Changing a minibinder against a Halobaculum DUF6176 protein

The target is a DUF6176 family protein from an unclassified Halobaculum, possibly just one domain of it.

Target sequence: MADVVSTRERVEPGCEDRLREWMAEVKRRESEAMETLAHEGMVAEAAFLDEQPEATYLMYYMEAEDLDEVYEAFRSSPYEIDREHAAVVDEVLADDQPDEQPELLCHAVNGGAVDERDGGFSPGGVESDGAGSDGVESSGAESRESEDGADDE

Starting minibinder: SERELLLAIERVLSFARNRERLEGRFRALLERHGEAALRIAREIEAFPGYRRFFPRSRPRRIVEFGEEWLRENR

All structures and effects here are computed, not measured, and each effect comes from comparing predicted interfaces.

Step 1, p.Glu43Asp/p.Phe47Tyr, leaves the modelled interface essentially unchanged. The binder's shorter Asp43, in helix 3, gives up a salt bridge to target Arg75. In the following loop, Tyr47 still rests against that arginine but loses the phenylalanine's contacts with target Phe74 and Ala86. Why these losses cost so little is unclear. The starting design remains the running best.

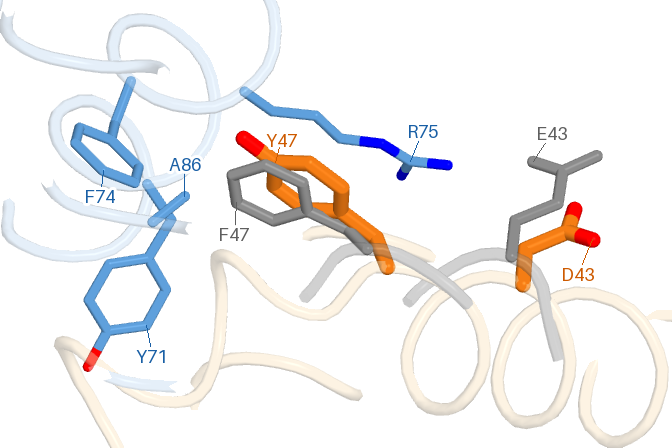
The p.Glu43Asp/p.Phe47Tyr changes near target Phe74, Arg75 and Ala86, with old side chains gray, new ones orange and target residues blue. Each close-up shows one of several predicted models, with close polar atoms joined by dashes; the description keeps to bonds found in a majority of the models.

Step 2, p.Ala16Thr/p.Gly49Tyr, brings no clear predicted gain or loss. Binder loop residue 16 only grazes target Gln101 in either form. In helix 4, Tyr49 reaches target Phe74, Asp82 and Ala86, where glycine offered almost nothing. Added contact need not mean a better design, and neither change is kept.

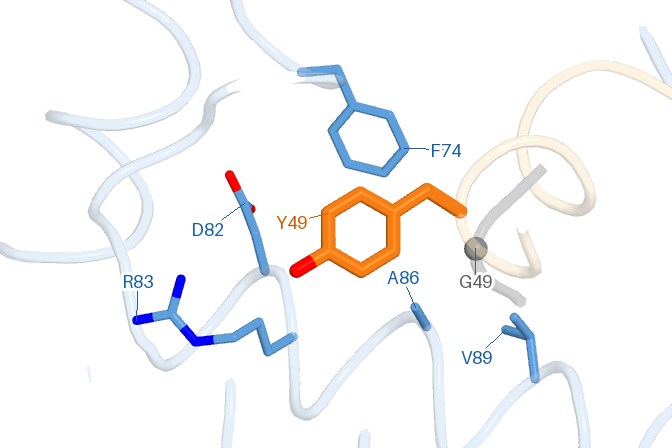
The p.Gly49Tyr change beside target Phe74, Asp82 and Ala86.

Step 3, p.Leu6Arg/p.Arg51Lys, is predicted to strengthen binding. The binder's Arg6, in helix 1, lies against target Glu72 as leucine did. A positive charge may suit this acidic patch, although target Arg75 is also close. In helix 4, Lys51 keeps the salt bridge to target Asp90 but drops arginine's hydrogen bonds to the target backbone. The contacts do not clearly explain the gain. Both changes enter the running best.

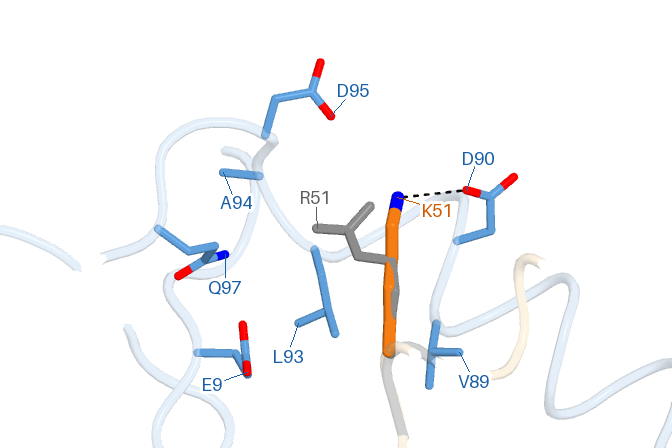
The p.Arg51Lys change among target Val89, Asp90, Leu93 and Ala94.

In step 4, p.Arg11Lys/p.Pro55Lys, the modelled interface deteriorates sharply. The binder's Arg11, in helix 1, forms salt bridges with target Asp3, Asp66 and Asp68, while lysine holds only Asp68. Arginine's broad guanidinium group probably serves this cluster better. Binder Lys55 hydrogen-bonds to the backbone of target Glu100, but replaces a proline that lay against target Gln101 and may stiffen the loop. Both changes are dropped.

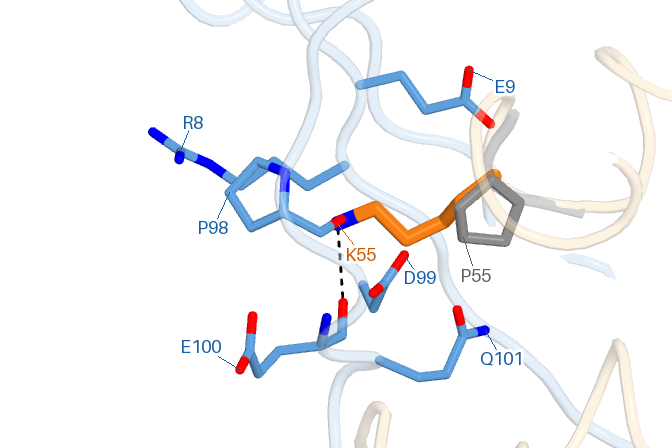
The p.Pro55Lys change near target Glu100 and Gln101.

Step 5, p.Phe15Pro/p.Pro55Val, gives a large predicted loss and is discarded. At the end of binder helix 1, Phe15 covers target Asp3 and Val5, whereas proline reaches only Val5 and may distort the helix. The binder's salt bridges from Arg11 to target Asp3 and from Arg17 to target Glu103 also vanish. Binder Val55 still touches target Gln101, though without proline's rigidity.

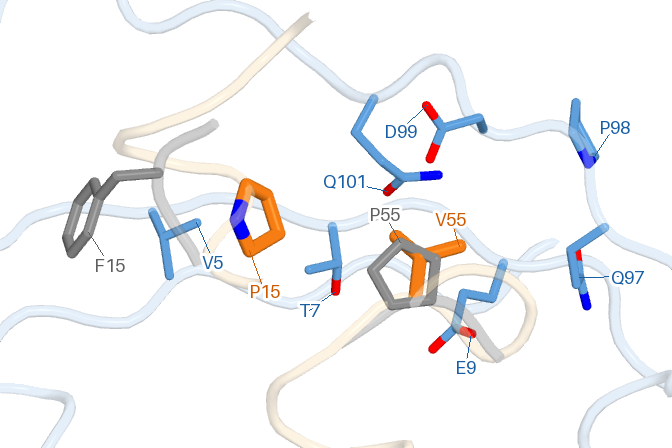
The p.Phe15Pro/p.Pro55Val changes with target Val5 and Gln101.

With step 6, p.Ser14Met/p.Arg21Glu, the modelled interface improves. Binder Ser14, in helix 1, hardly meets the target. The longer, hydrophobic methionine settles against target Leu67, Asp68 and Tyr71, and its backbone hydrogen-bonds to target Gln101. Binder residue 21, in helix 2, has no lasting target contact either way. Filling the space at 14 is the likelier cause, though it is not tested alone. This design becomes the running best.

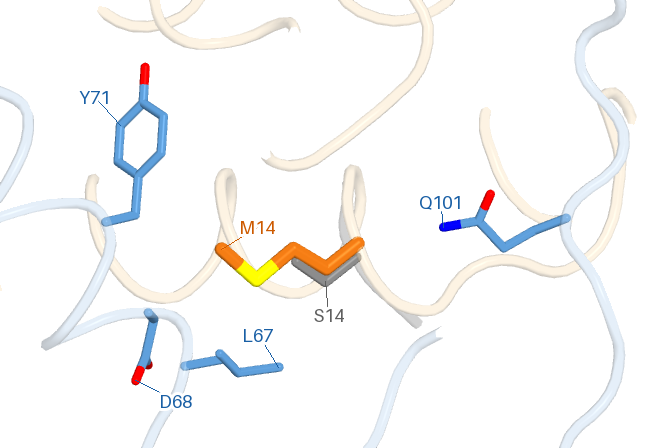
The p.Ser14Met change beside target Leu67, Asp68, Tyr71 and Gln101.

Step 7, p.Arg32Glu/p.Lys51Arg, is predicted to bind about as well as the running best, which stays. Binder residue 32, in helix 2, makes no persistent target contact. The restored Arg51 lies along target Val89 and Leu93 and hydrogen-bonds to the backbone of Ala94, but lacks lysine's salt bridge to Asp90. Either long, basic side chain seems acceptable here.

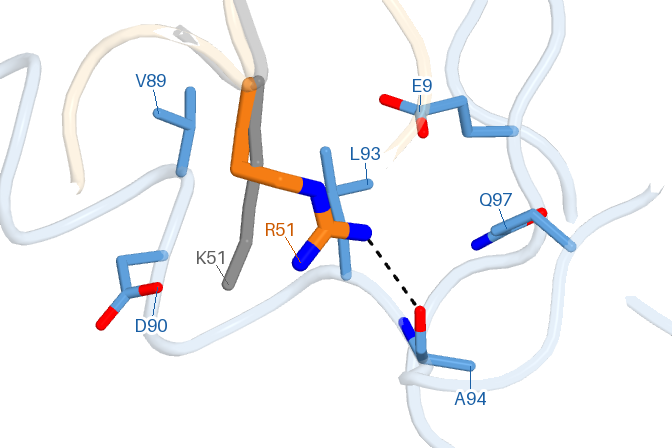
The p.Lys51Arg change near target Val89, Asp90, Leu93 and Ala94.

Step 8, p.Tyr50Phe/p.Arg56Glu, yields a predicted gain. In binder helix 4, Phe50 keeps tyrosine's contact with target Tyr71, so the hydroxyl appears dispensable. In helix 5, Glu56 gives up a salt bridge to target Asp95 and puts a like charge beside it, but hydrogen-bonds to the backbone of target Gln97. Binder Lys51 also gains a hydrogen bond to the backbone of target Leu93. These bonds may offset the repulsion, but neither change can be credited alone. Both are carried forward.

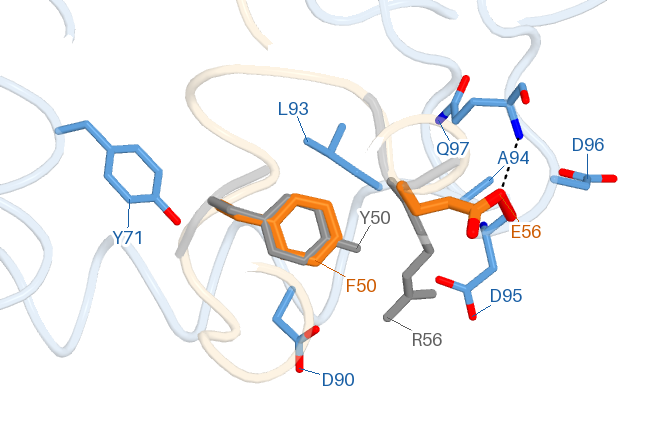
The p.Tyr50Phe/p.Arg56Glu changes with target Tyr71, Asp95 and Gln97.

Step 9, p.Leu7Phe/p.Phe15Leu, is predicted to weaken binding. In binder helix 1, Phe7 adds target Glu72 to leucine's contacts with Asp68 and Glu69, an acidic surface that probably offers a ring little reward. The smaller Leu15 leaves target Asp3 and only brushes Val5, suggesting that it underfills the site. The running best stands.

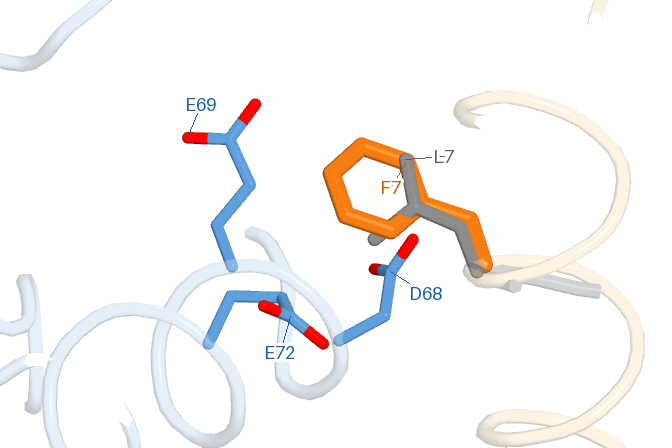
The p.Leu7Phe change facing target Asp68, Glu69 and Glu72.

Step 10, p.Phe53Asn/p.Glu56Lys, is predicted to bind much worse and is set aside. Binder Phe53, in helix 4, sits among target Met62, Val70, Tyr71 and Phe74. Asparagine hydrogen-bonds to the backbone of target Leu67 but retains only Tyr71 of that hydrophobic pocket, a likely source of the loss. Binder Lys56 forms salt bridges with target Asp90 and Asp95, while binder Lys51 loses its own to Asp90, so the lysines may compete.

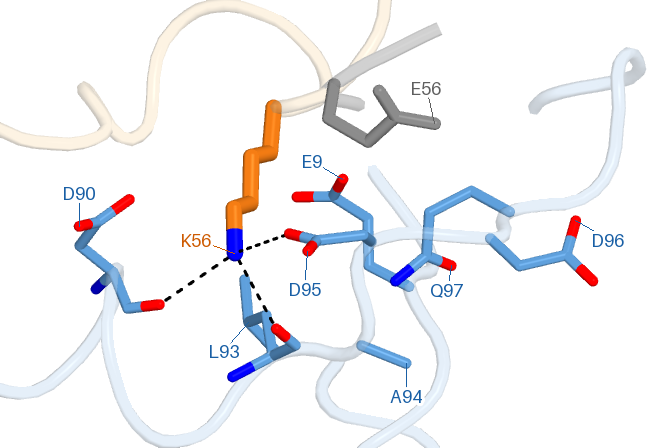
The p.Glu56Lys change near target Asp90, Leu93 and Asp95.

A large predicted loss follows step 11, p.Phe54Asn/p.Pro55Arg. In the binder loop between helices 4 and 5, Asn54 abandons the aromatic contact with target Tyr71. Arg55 hydrogen-bonds to target Glu9 and Pro98 through backbone atoms, but the binder's Glu56 and Ser57 lose their bonds to the backbone of target Gln97. Removing both ring and proline may reshape the loop. Neither change is retained.

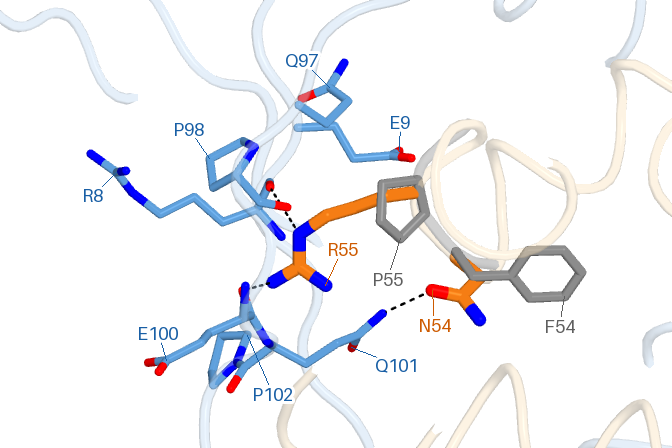
The p.Phe54Asn/p.Pro55Arg changes near target Glu9, Gln97, Pro98 and Gln101.

Step 12, p.Arg19His/p.Arg52His, makes the modelled interface deteriorate markedly. Binder residue 19, in helix 2, stays in touch with target Asp99, now through a hydrogen bond. The bigger difference is in helix 4, where binder Arg52 runs past target Tyr60, Phe74 and His85 to form salt bridges with Glu40 and Glu45. Histidine, shorter and mostly neutral, hydrogen-bonds to Glu45 but makes no salt bridge. The running best keeps both arginines.

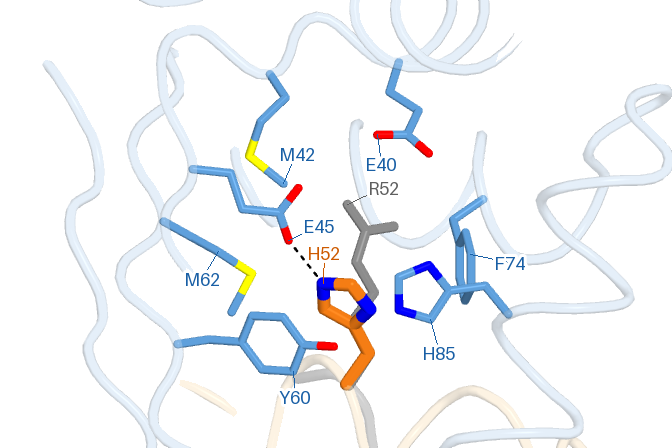
The p.Arg52His change among target Glu40, Glu45, Tyr60, Phe74 and His85.

For step 13, p.Phe47Asp/p.Lys51Ala, the result is a predicted loss. Binder Asp47 gains a salt bridge to target Arg75 but surrenders the ring's contacts with Tyr71, Phe74 and Ala86. Binder Ala51 is too short to lie along target Val89 and Leu93 and cannot pair with Asp90 or Asp95. The new bridge apparently fails to compensate, and the pair is dropped.

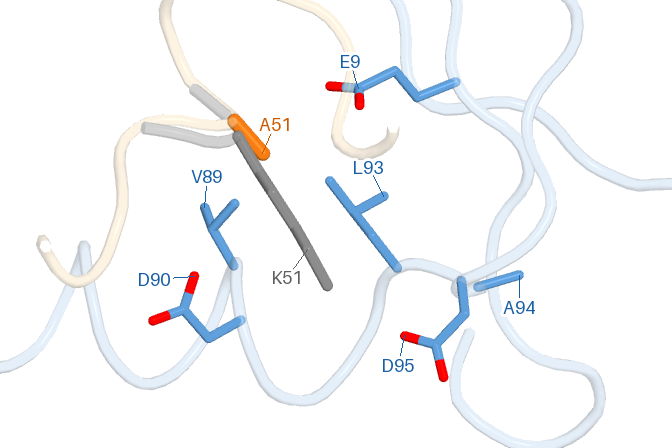
The p.Lys51Ala change near target Val89, Asp90, Leu93 and Asp95.

Step 14, p.Arg52Met/p.Phe53Trp, is predicted to weaken binding greatly. Binder Met52 preserves the contacts with target Tyr60, Phe74 and His85 but has no charge for Glu40 and Glu45, so shape alone seems insufficient. Binder Trp53 occupies phenylalanine's pocket and also reaches target Met42. Whether its bulk adds to the loss cannot be separated out. The running best is unchanged.

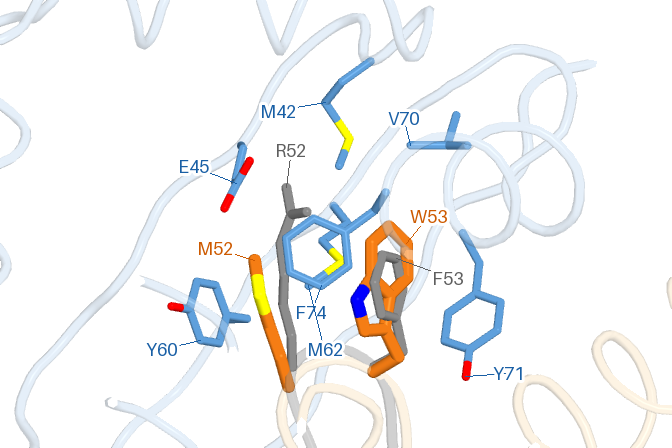
The p.Arg52Met/p.Phe53Trp changes among target Met42, Glu45, Tyr60, Met62 and Phe74.

Step 15, p.Glu10Leu/p.Lys51Tyr, produces a steep predicted loss and is not adopted. In binder helix 1, Leu10 removes a like charge beside target Glu72 and still touches Tyr71. Binder Tyr51 reaches target Tyr60 and hydrogen-bonds to His85, but forfeits the salt bridges to Asp90 and Asp95. Binder Arg52 also loses contact with target His85, hinting that the ring crowds its neighbor.

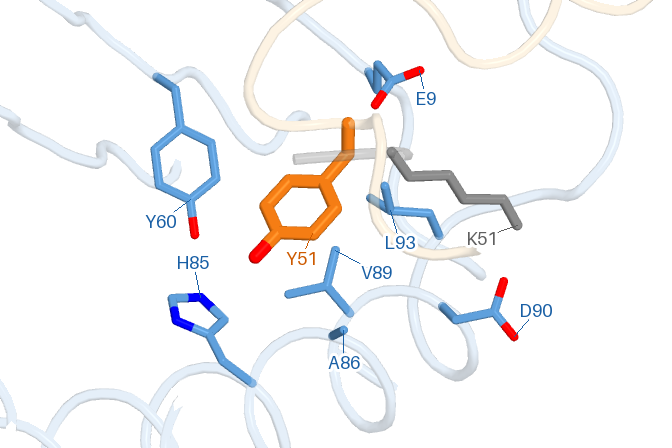
The p.Lys51Tyr change beside target Tyr60, His85, Val89 and Asp90.

After step 16, p.Arg52Ala/p.Ser57Phe, the design is predicted to bind far worse. Binder Ala52 touches only target Val89, vacating arginine's aromatic surroundings and acidic partners. In helix 5, binder Ser57 hydrogen-bonds to target Asp99 and the backbone of Gln97 and Pro98. Phenylalanine has no hydroxyl and merely leans on target Asp95 and Gln97. Either change could be costly, and both are discarded.

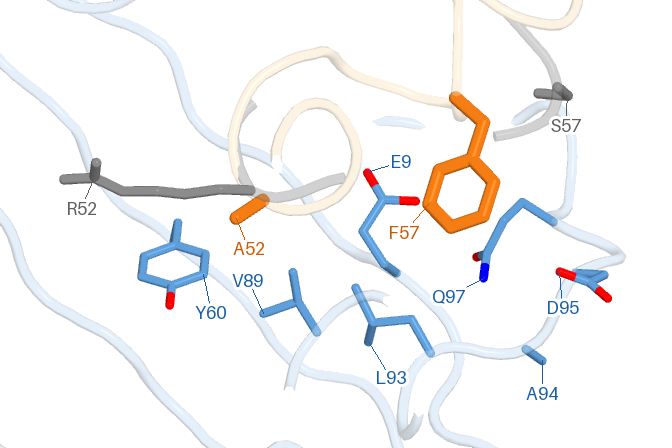
The p.Arg52Ala/p.Ser57Phe changes with target Tyr60, Val89, Asp95 and Gln97.

In step 17, p.Phe15Leu/p.Phe50Trp, the modelled interface deteriorates severely. Binder Leu15 shifts from target Asp3 and Val5 to Leu67. Binder Trp50 spreads from target Tyr71 onto Phe74 and Arg75, while helix 1 loses contacts with target Glu69 and Glu72. The loss exceeds that of step 9, which shares Leu15, so the larger ring may be displacing the helix. The running best remains.

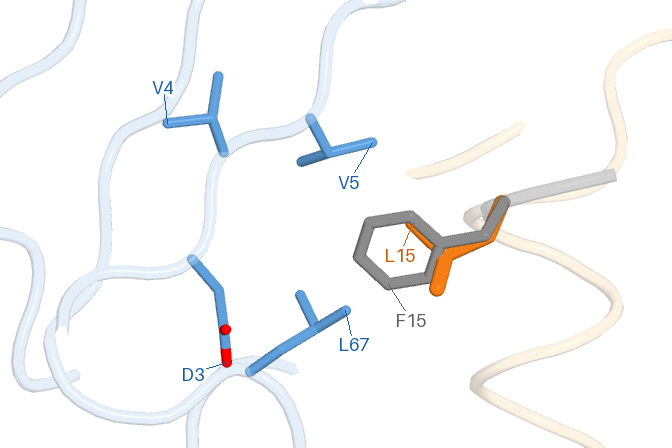
The p.Phe15Leu change near target Asp3, Val5 and Leu67.

Step 18, p.Phe15Trp/p.Glu56Leu, results in a large predicted loss. Binder Trp15 adds contact with target Val4, but nearby Arg11 loses its salt bridge to target Asp3 and Met14 parts from target Tyr71, which suggests crowding. Binder Leu56 rests against target Leu93 and Gln97, without glutamate's hydrogen bond to the Gln97 backbone. Neither change is kept.

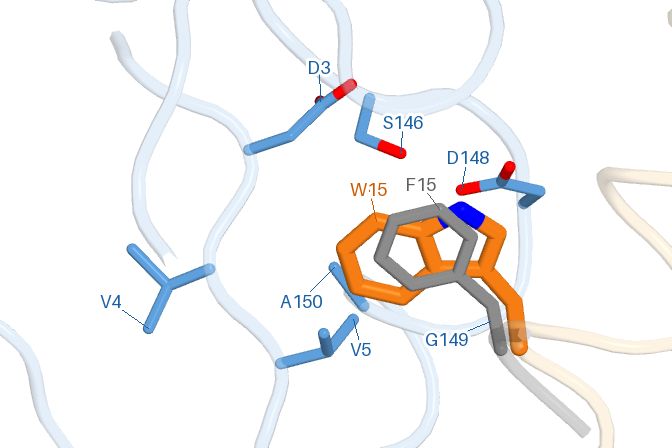
The p.Phe15Trp change against target Asp3, Val4 and Val5.

Step 19, p.Glu10Gln/p.Glu56Arg, makes no appreciable difference to the modelled interface. Binder Gln10 hydrogen-bonds to the backbone of target Asp68, and binder Arg56 touches target Asp95 but lets go of Gln97. Removing these like-charge pairings brings no net benefit, so they may cost little, and the charge at 56 seems not to be decisive. The running best stays.

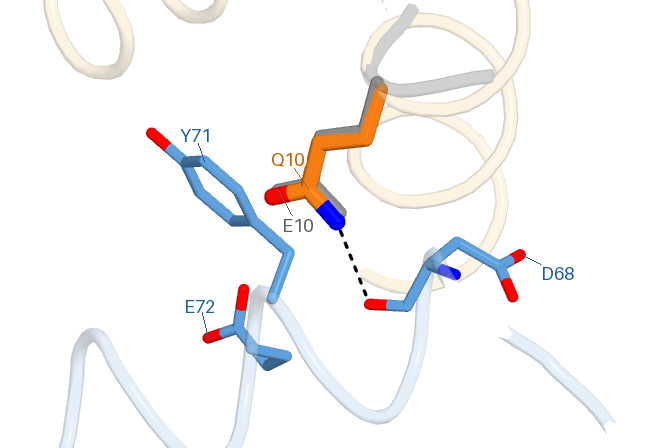
The p.Glu10Gln change beside target Asp68, Tyr71 and Glu72.

The best design overall comes from step 8 and carries p.Leu6Arg/p.Ser14Met/p.Arg21Glu/p.Tyr50Phe/p.Arg51Lys/p.Arg56Glu. It is predicted to bind far better than the starting design, with a confidently modelled interface.

Final minibinder: SERELRLAIERVLMFARNREELEGRFRALLERHGEAALRIAREIEAFPGFKRFFPESRPRRIVEFGEEWLRENR

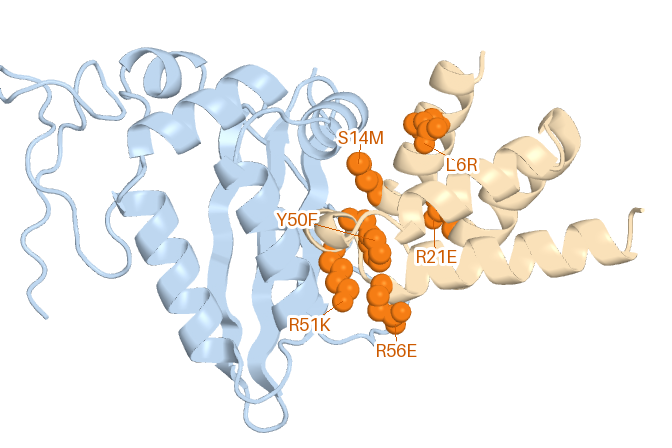
The whole final complex, with the target pale blue, the binder pale orange and side chains that differ from the start shown as orange spheres.

Because the changes come in pairs, this target's preferences at individual positions are inferences. The predictions favor a binder whose Arg52 reaches target Glu40 and Glu45, with Phe53 in the adjoining pocket of target Met62, Val70, Tyr71 and Phe74. Around target Tyr71 they favor hydrophobic binder side chains: methionine at 14 and modest aromatic rings at 47, 50 and 54. Phenylalanine fares best at binder position 15, over target Asp3 and Val5.

On the acidic rim, the predictions favor binder Arg11 for target Asp3 and Asp68, a lysine or arginine at 51 along target Val89 and Leu93, and possibly Arg6 near target Glu72. Binder Pro55 and Ser57 appear to suit the target loop from Gln97 to Gln101, while position 56 accepts glutamate or arginine. They argue against removing the charge at binder position 51 or 52, making the aromatic positions small and polar, enlarging 15, 50 or 53 to tryptophan, or replacing Pro55. An extra contact or salt bridge seldom appears to repay the loss of a side chain that already fits.